Editing a minibinder against a DUF86 domain-containing protein

The target was a DUF86 domain-containing protein from Chloroflexota.

Target sequence: MGEGVKALDAGYLELIKRLVDRLERLSADSTYAHHASGLRGSLLRNIGHIEAGIEVNTTELDQLVEYGFEILRQAAREIGAKR

Starting binder sequence: MDILKELGLEVVGEEIGDEDEDEEVVAGFIVFKKNKPLAFMEIMRDKNGEYSYFLFIRAKTEKEKEKLKKLFEKLFEKTVKKLKQ

Computed backbone of the complex, before any changes:
Amino acid sequence: MGEGVKALDAGYLELIKRLVDRLERLSADSTYAHHASGLRGSLLRNIGHIEAGIEVNTTELDQLVEYGFEILRQAAREIGAKR
Amino acid sequence: MDILKELGLEVVGEEIGDEDEDEEVVAGFIVFKKNKPLAFMEIMRDKNGEYSYFLFIRAKTEKEKEKLKKLFEKLFEKTVKKLKQ
């Protein structure tokens, strides 16, 4: 396992922040809004730790990030199905 | 865009508003391969009307990453041209 923040270069941290913004913008009527809210909290906590120099679990963070993109994909499919 | 759709690309073209005084996200693209996120792109417009992008690619090789980067740069140019209409 590498360093706690070495796999989290500036590009990845920016990706996570953008993911948080996208999760926040999901419709309250979306099936995934509640999941998005919980995940956003977890991601924000990790962002705070990284910026404070606190070590984070990079394997767990990667899983949260993948889950976030899956939520966004499923939410987009939900919108497409209504059209 | 048909090739990107084969990869599970979903376009989220929501106007995001004034989250940041300097930049506004005007378009976004998430690309999946075999149900895993492969790439993420957002296109921004600043208050001067100039466009830029953020791009993150999760390719396994530099060769694949460079191929995808070129595709996304073409997508950026196409999208900006459309947005200026």

Every structure and binding outcome here was predicted by computation, and none was measured in an experiment.

Under A27E, the binder's predicted affinity did not really move. Position 27, on the binder's second strand, had no lasting contact with the target as alanine or as glutamate, so the added charge apparently had no partner. The starting design remained the reference, the best design so far.

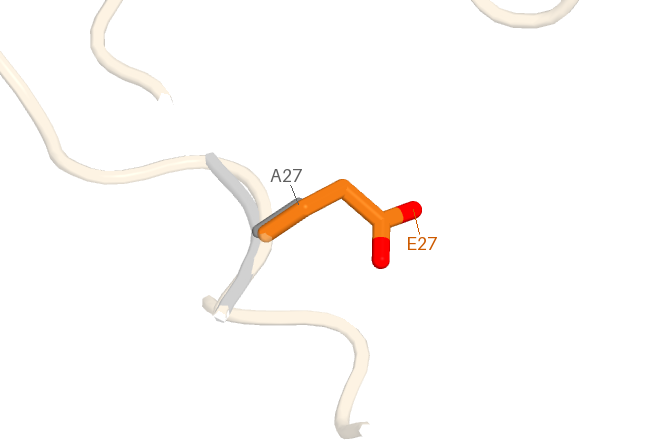
The A27E site, with the old side chain gray, the new one orange and no target residue (blue in these close-ups) near enough to draw. Here and below, any dashes link polar atoms that lie close in one sampled model; the text follows the consensus of the predictions, so the two can differ.

What F32L did, basically, was reduce predicted binding. On that same strand, Phe32 had rested against the target's Phe69 and Arg73. Leucine kept Arg73 but lost Phe69, and the binder's Arg58 also lost its salt bridge to target Glu66. A flat ring can meet both another ring and an arginine, and the smaller leucine probably could not span them.

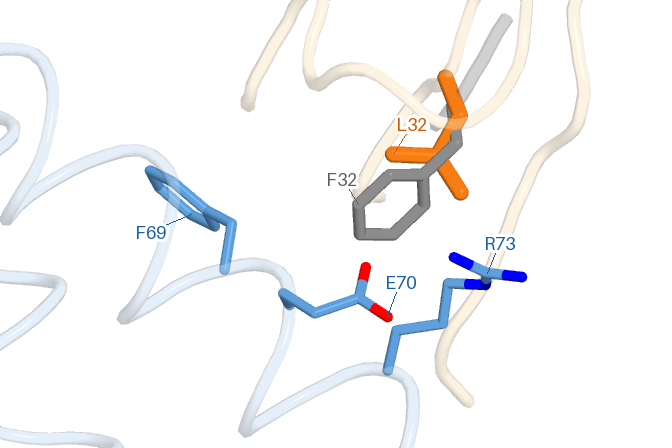
F32L with target Phe69, Glu70 and Arg73.

Judged against the reference, the E42K+R58M variant's predicted hold was far looser, and it could not be placed reliably on the target. Glu42, on the binder's third strand, had formed salt bridges with target Arg18 and Arg22, while Arg58, in a loop, had paired with target Glu66. Lysine facing those arginines would plausibly be repelled, and methionine cannot form a salt bridge, but the two effects were not separated.

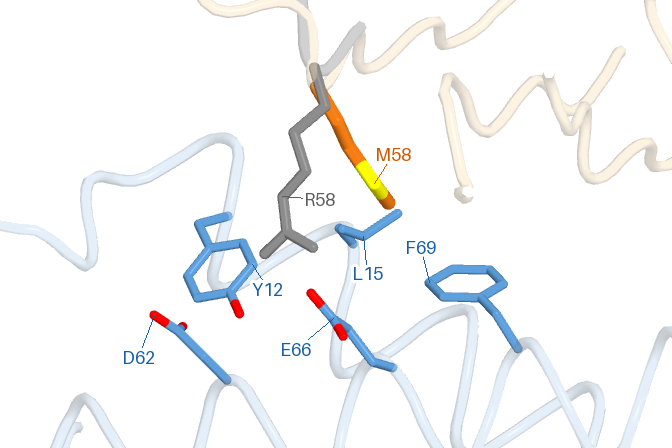
R58M, laid onto the earlier design's pose, with target Tyr12, Leu15, Asp62, Glu66 and Phe69.

Under A27E+F56V, predicted affinity moved downward. Phe56, on the binder's fourth strand, had covered the target's Gly11, Tyr12 and Leu15. Valine reached only Leu15, and binder Met44 slipped off target Arg18. Glu27 again stayed clear of the target and had been neutral alone, which pointed to the valine. Glycine leaves room on a helix surface that a large ring can fill.

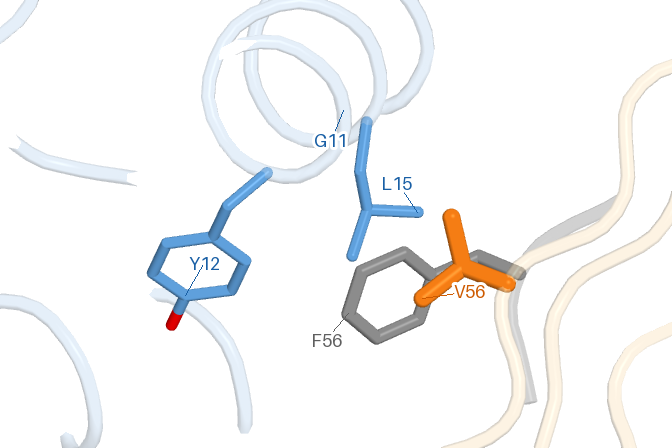
F56V with target Gly11, Tyr12 and Leu15.

What E42T+F56W did was weaken modelled binding. The binder's Thr42 still touched target Arg18 but gave up the salt bridges to it and to Arg22. Trp56 kept target Leu15 and traded Gly11 and Tyr12 for Phe69. Either the missing charge or the repositioned ring could have been responsible.

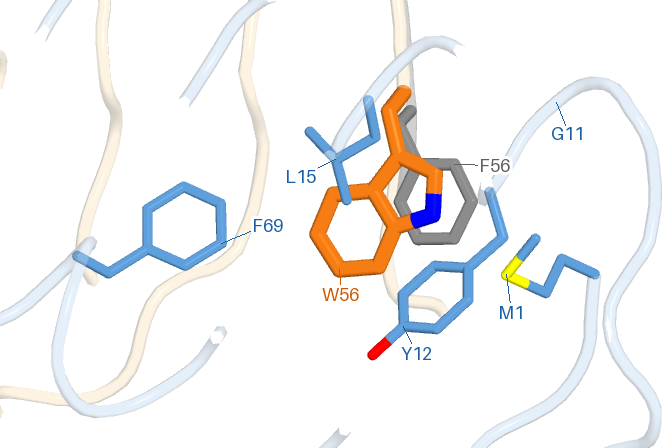
F56W with target Gly11, Tyr12, Leu15 and Phe69.

Compared with the reference, I16Y+F54E had a much looser predicted hold, with no dependable binding position. Ile16, in a binder loop, had leaned on target Arg25, and Phe54, on the fourth strand, had lain across target Glu14, Leu15 and Arg18. Glutamate there would put a negative charge beside a leucine and another glutamate, a plausible penalty, although the bulkier Tyr16 may have contributed.

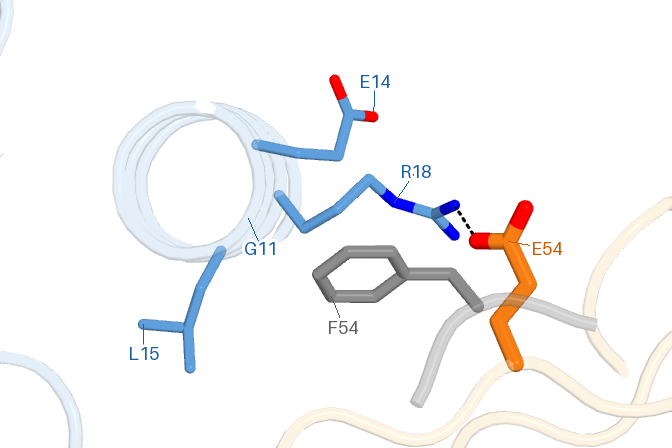
F54E with target Gly11, Glu14, Leu15 and Arg18.

Under F32Y+F54L, predicted affinity fell steeply, and again no trustworthy complex emerged. Both edits looked mild, adding a hydroxyl to the binder ring beside target Phe69 and Arg73 and replacing the ring over target Leu15 with another hydrophobic group. Without a reliable structure, the loss could not be traced to either.

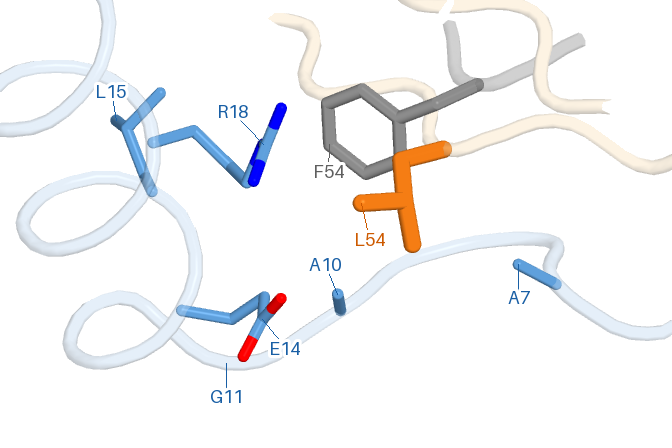
F54L with target Gly11, Glu14, Leu15 and Arg18.

What F54I+R58M did, basically, was leave predicted binding as it was, though the binder shifted on the target. Ile54 retained only target Arg18, while Met58 exchanged the Glu66 salt bridge for nonpolar contact with target Val5, Leu15 and Phe69. The binder's Lys36 took over Glu66, and its Lys34 made a backbone hydrogen bond with target Arg73. Binder Phe56 moved from Gly11 and Tyr12 toward target Glu14, and Met44 left Arg18. The new contacts may have offset the losses. Neither Phe54 nor Arg58 was indispensable in this pairing, but the reference stayed unchanged.

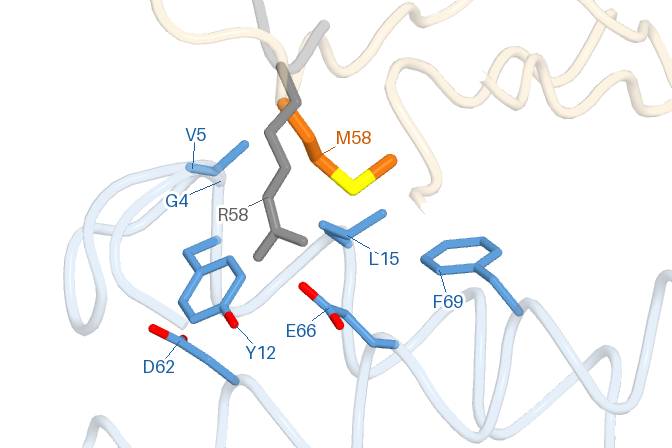
R58M with target Val5, Tyr12, Leu15, Asp62, Glu66 and Phe69.

Set against the reference, the F40Y+F56W variant's predicted hold was neither firmer nor looser. Phe40, on the binder's third strand, had touched target Leu15, Arg18 and Phe69. Tyrosine kept Leu15 and Phe69, left Arg18 and hydrogen-bonded to Arg22, while binder Glu42 lost its bridge to that arginine, perhaps an even trade. Trp56 lay on target Tyr12 and Leu15. Tryptophan could therefore be accommodated, which cast more suspicion on E42T in the earlier pair without isolating it.

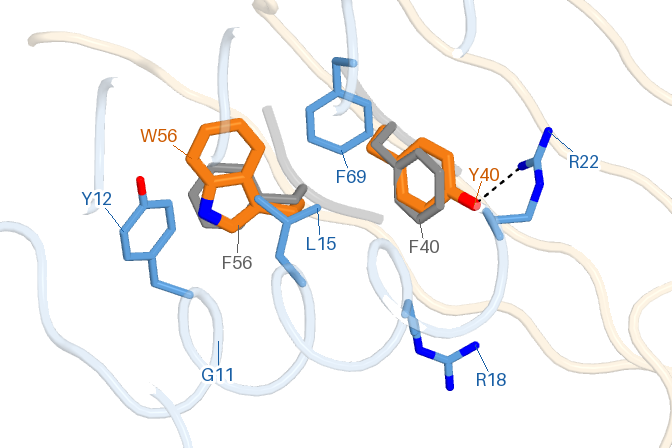
F40Y+F56W with target Gly11, Tyr12, Leu15, Arg18, Arg22 and Phe69.

Under I16L, predicted affinity stayed about level. The binder's loop residue switched from target Arg25 to Arg22. Either side chain can lie along an arginine's hydrocarbon stem, so the contacts may have been worth about the same.

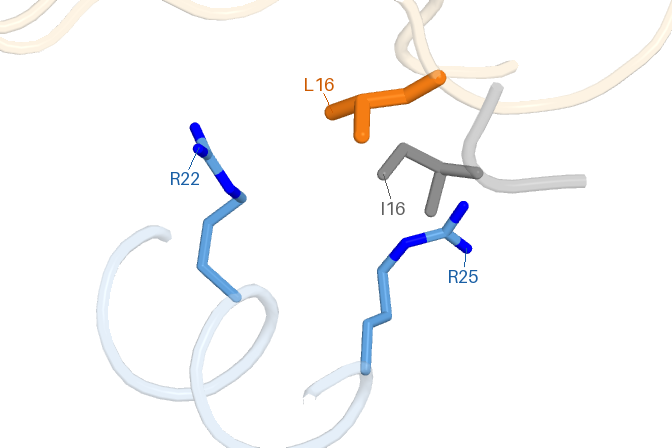
I16L, with the old binder laid onto the new pose, beside target Arg22 and Arg25.

What D20S+F72L did was boost predicted binding, and this variant became the reference. Binder position 20 sat in a loop and position 72 in the second helix, and neither made sustained contact with the target before or after. The contacts did not explain the gain.

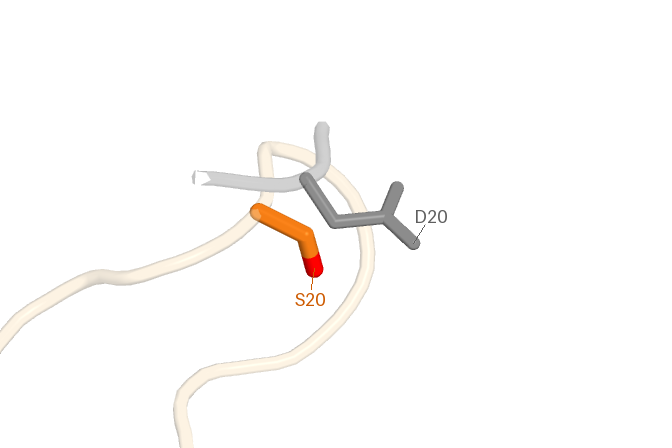
The D20S site, with no target residue near enough to draw.

Judged against this new reference, the F56V variant's predicted hold was looser. Valine again kept target Leu15 while abandoning Gly11 and Tyr12, and binder Phe40 lost a contact it had in this reference with target Arg22. With the edit now isolated, the likeliest reading was that valine was too small for this patch.

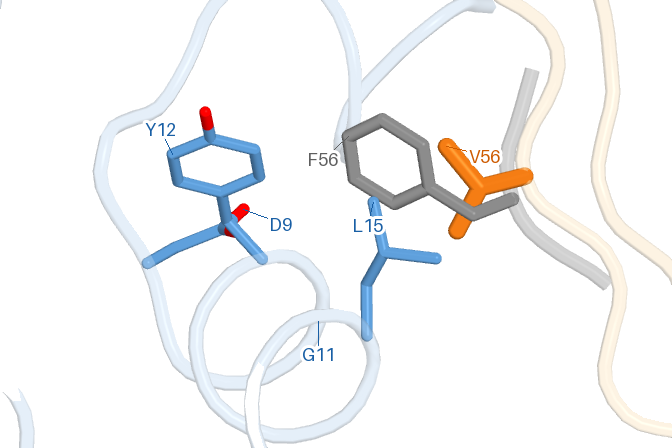
F56V with target Asp9, Gly11, Tyr12 and Leu15.

Under P37F, predicted affinity moved upward, and the edit was carried forward. Pro37, on the binder's third strand, had touched target Glu66 and Phe69. Phenylalanine kept Phe69, reached Leu15 and made a backbone hydrogen bond to Glu66, while binder Glu10 came to rest against target Arg73. The edit probably helped in two ways, since the ring covered more hydrophobic surface and replacing proline supplied a backbone NH able to donate a hydrogen bond.

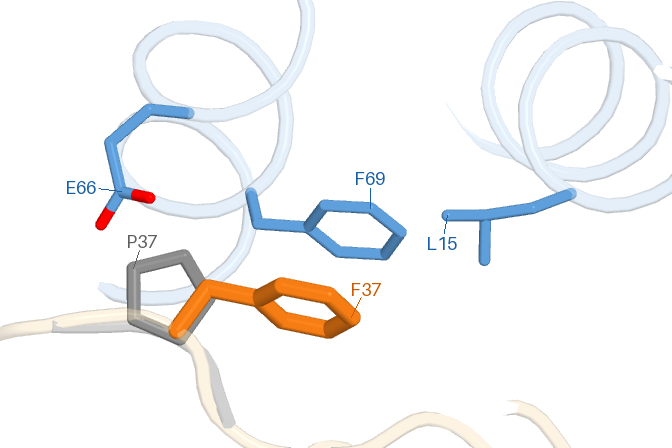
P37F with target Leu15, Glu66 and Phe69.

What E14L+L71F did was strengthen modelled binding, making this variant the reference. On the binder's first strand, Glu14 had only grazed target Arg22, and leucine just brushed Arg22 and Leu72. Position 71, in the binder's second helix, had no persistent target contact either way. The clearer changes came elsewhere: binder Val12 met target Arg73, Ile16 settled against Arg22, and Asp18 formed a salt bridge with Arg22. Meanwhile, binder Glu10 and Asn35 stopped packing against Arg73, and Phe40 left Arg18. A resettling of the first strand and neighbouring loop may explain the gain, but neither edit could be credited alone.

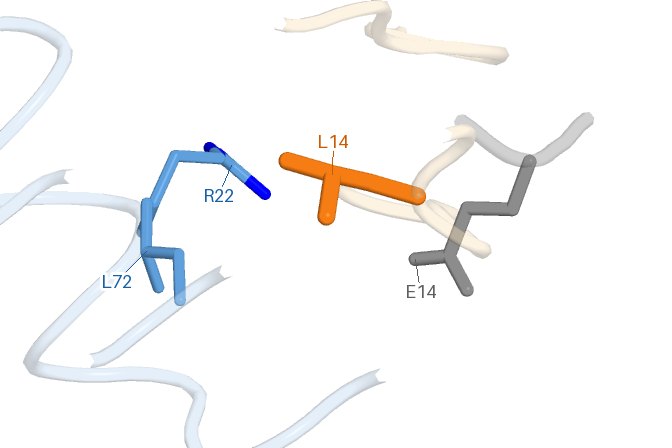
E14L with target Arg22 and Leu72.

Next to that reference, the K36R+M44I variant's predicted hold was much the same. On the binder's third strand, arginine turned Lys36's glancing contact with target Glu66 into a salt bridge, while position 44 only skimmed target Arg18 as either residue. Exposed salt bridges compete with water, which may be why this one brought no evident gain. The edits were not kept.

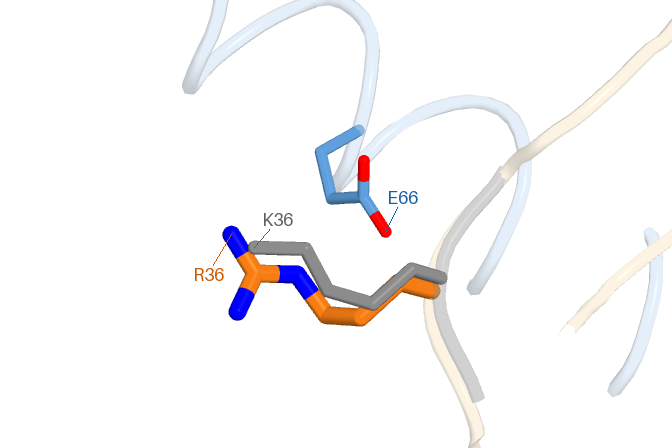
K36R with target Glu66.

Under I16E+D18E, predicted affinity was essentially unmoved, and the reference stood. The binder's Ile16 had touched target Arg22, and its Asp18 had bridged to Arg22 and Arg25. Neither glutamate kept a regular target contact. Instead, binder Leu14 closed against Arg22 and Glu15 made a backbone hydrogen bond with it, so neighbouring residues seemed to compensate.

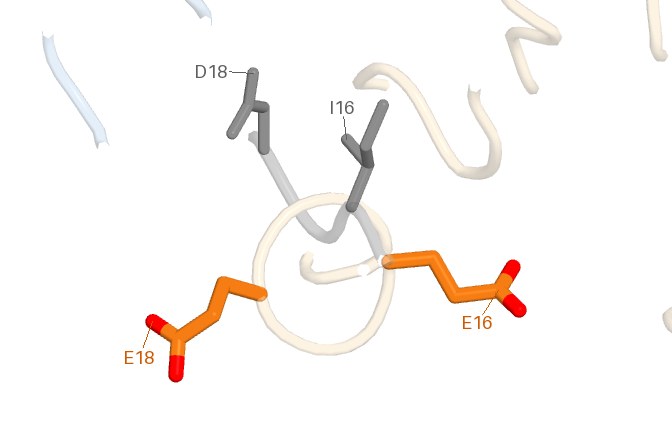
I16E+D18E, with the old binder laid onto the new pose and no target residue near enough to draw.

The best design overall carried E14L+D20S+P37F+L71F+F72L. It was predicted to bind far better than the start, and its interface was modelled with confidence.

Final binder sequence: MDILKELGLEVVGLEIGDESEDEEVVAGFIVFKKNKFLAFMEIMRDKNGEYSYFLFIRAKTEKEKEKLKKFLEKLFEKTVKKLKQ

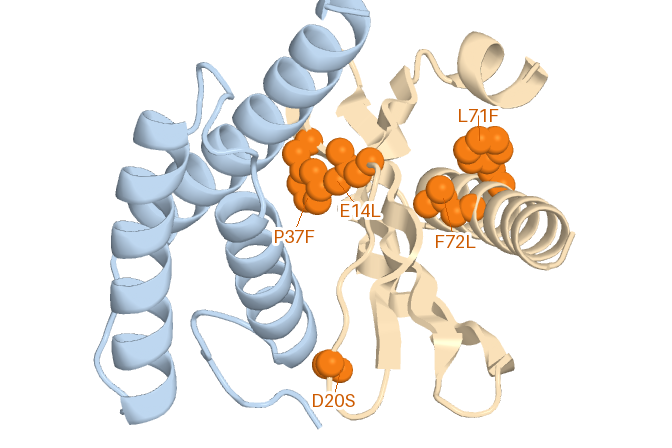
The whole final complex, with the target pale blue, the binder pale orange and the side chains that differ from the start as orange spheres.

So what did this target want? The predictions favored a binder sheet presenting large hydrophobic side chains to the target's helices. Binder Phe37 and Phe40 shared target Leu15 and Phe69, with position 37 also hydrogen-bonding through its backbone to Glu66. Binder Ile30 and Phe32 covered target Phe69 and, respectively, Leu72 and Arg73, while Phe54 and Phe56 covered the stretch from target Gly11 to Arg18. Aromatic rings were favored at 32, 37 and 56. Phenylalanine was also the safest choice at 54, where isoleucine broke even only alongside Met58 in a shifted pose.

Around that core, the favored design met the target's arginines with acids: Glu42 for Arg18 and Arg22, Asp18 for Arg22 and Arg25, Glu10 for Arg73 and Arg77, and Glu15 for Arg83. The binder's Arg58 ended up paired with target Asp62 and hydrogen-bonded to Tyr12. The loop contacts at binder positions 16, 18 and 58 appeared replaceable when others compensated.

The predictions argued against shrinking the binder's Phe32 or Phe56 and, less firmly because those edits came in pairs, against removing the acid at 42 or putting a charge at 54. They also showed that an added salt bridge need not help, and that edits with little or no target contact can, for reasons the contacts leave unexplained.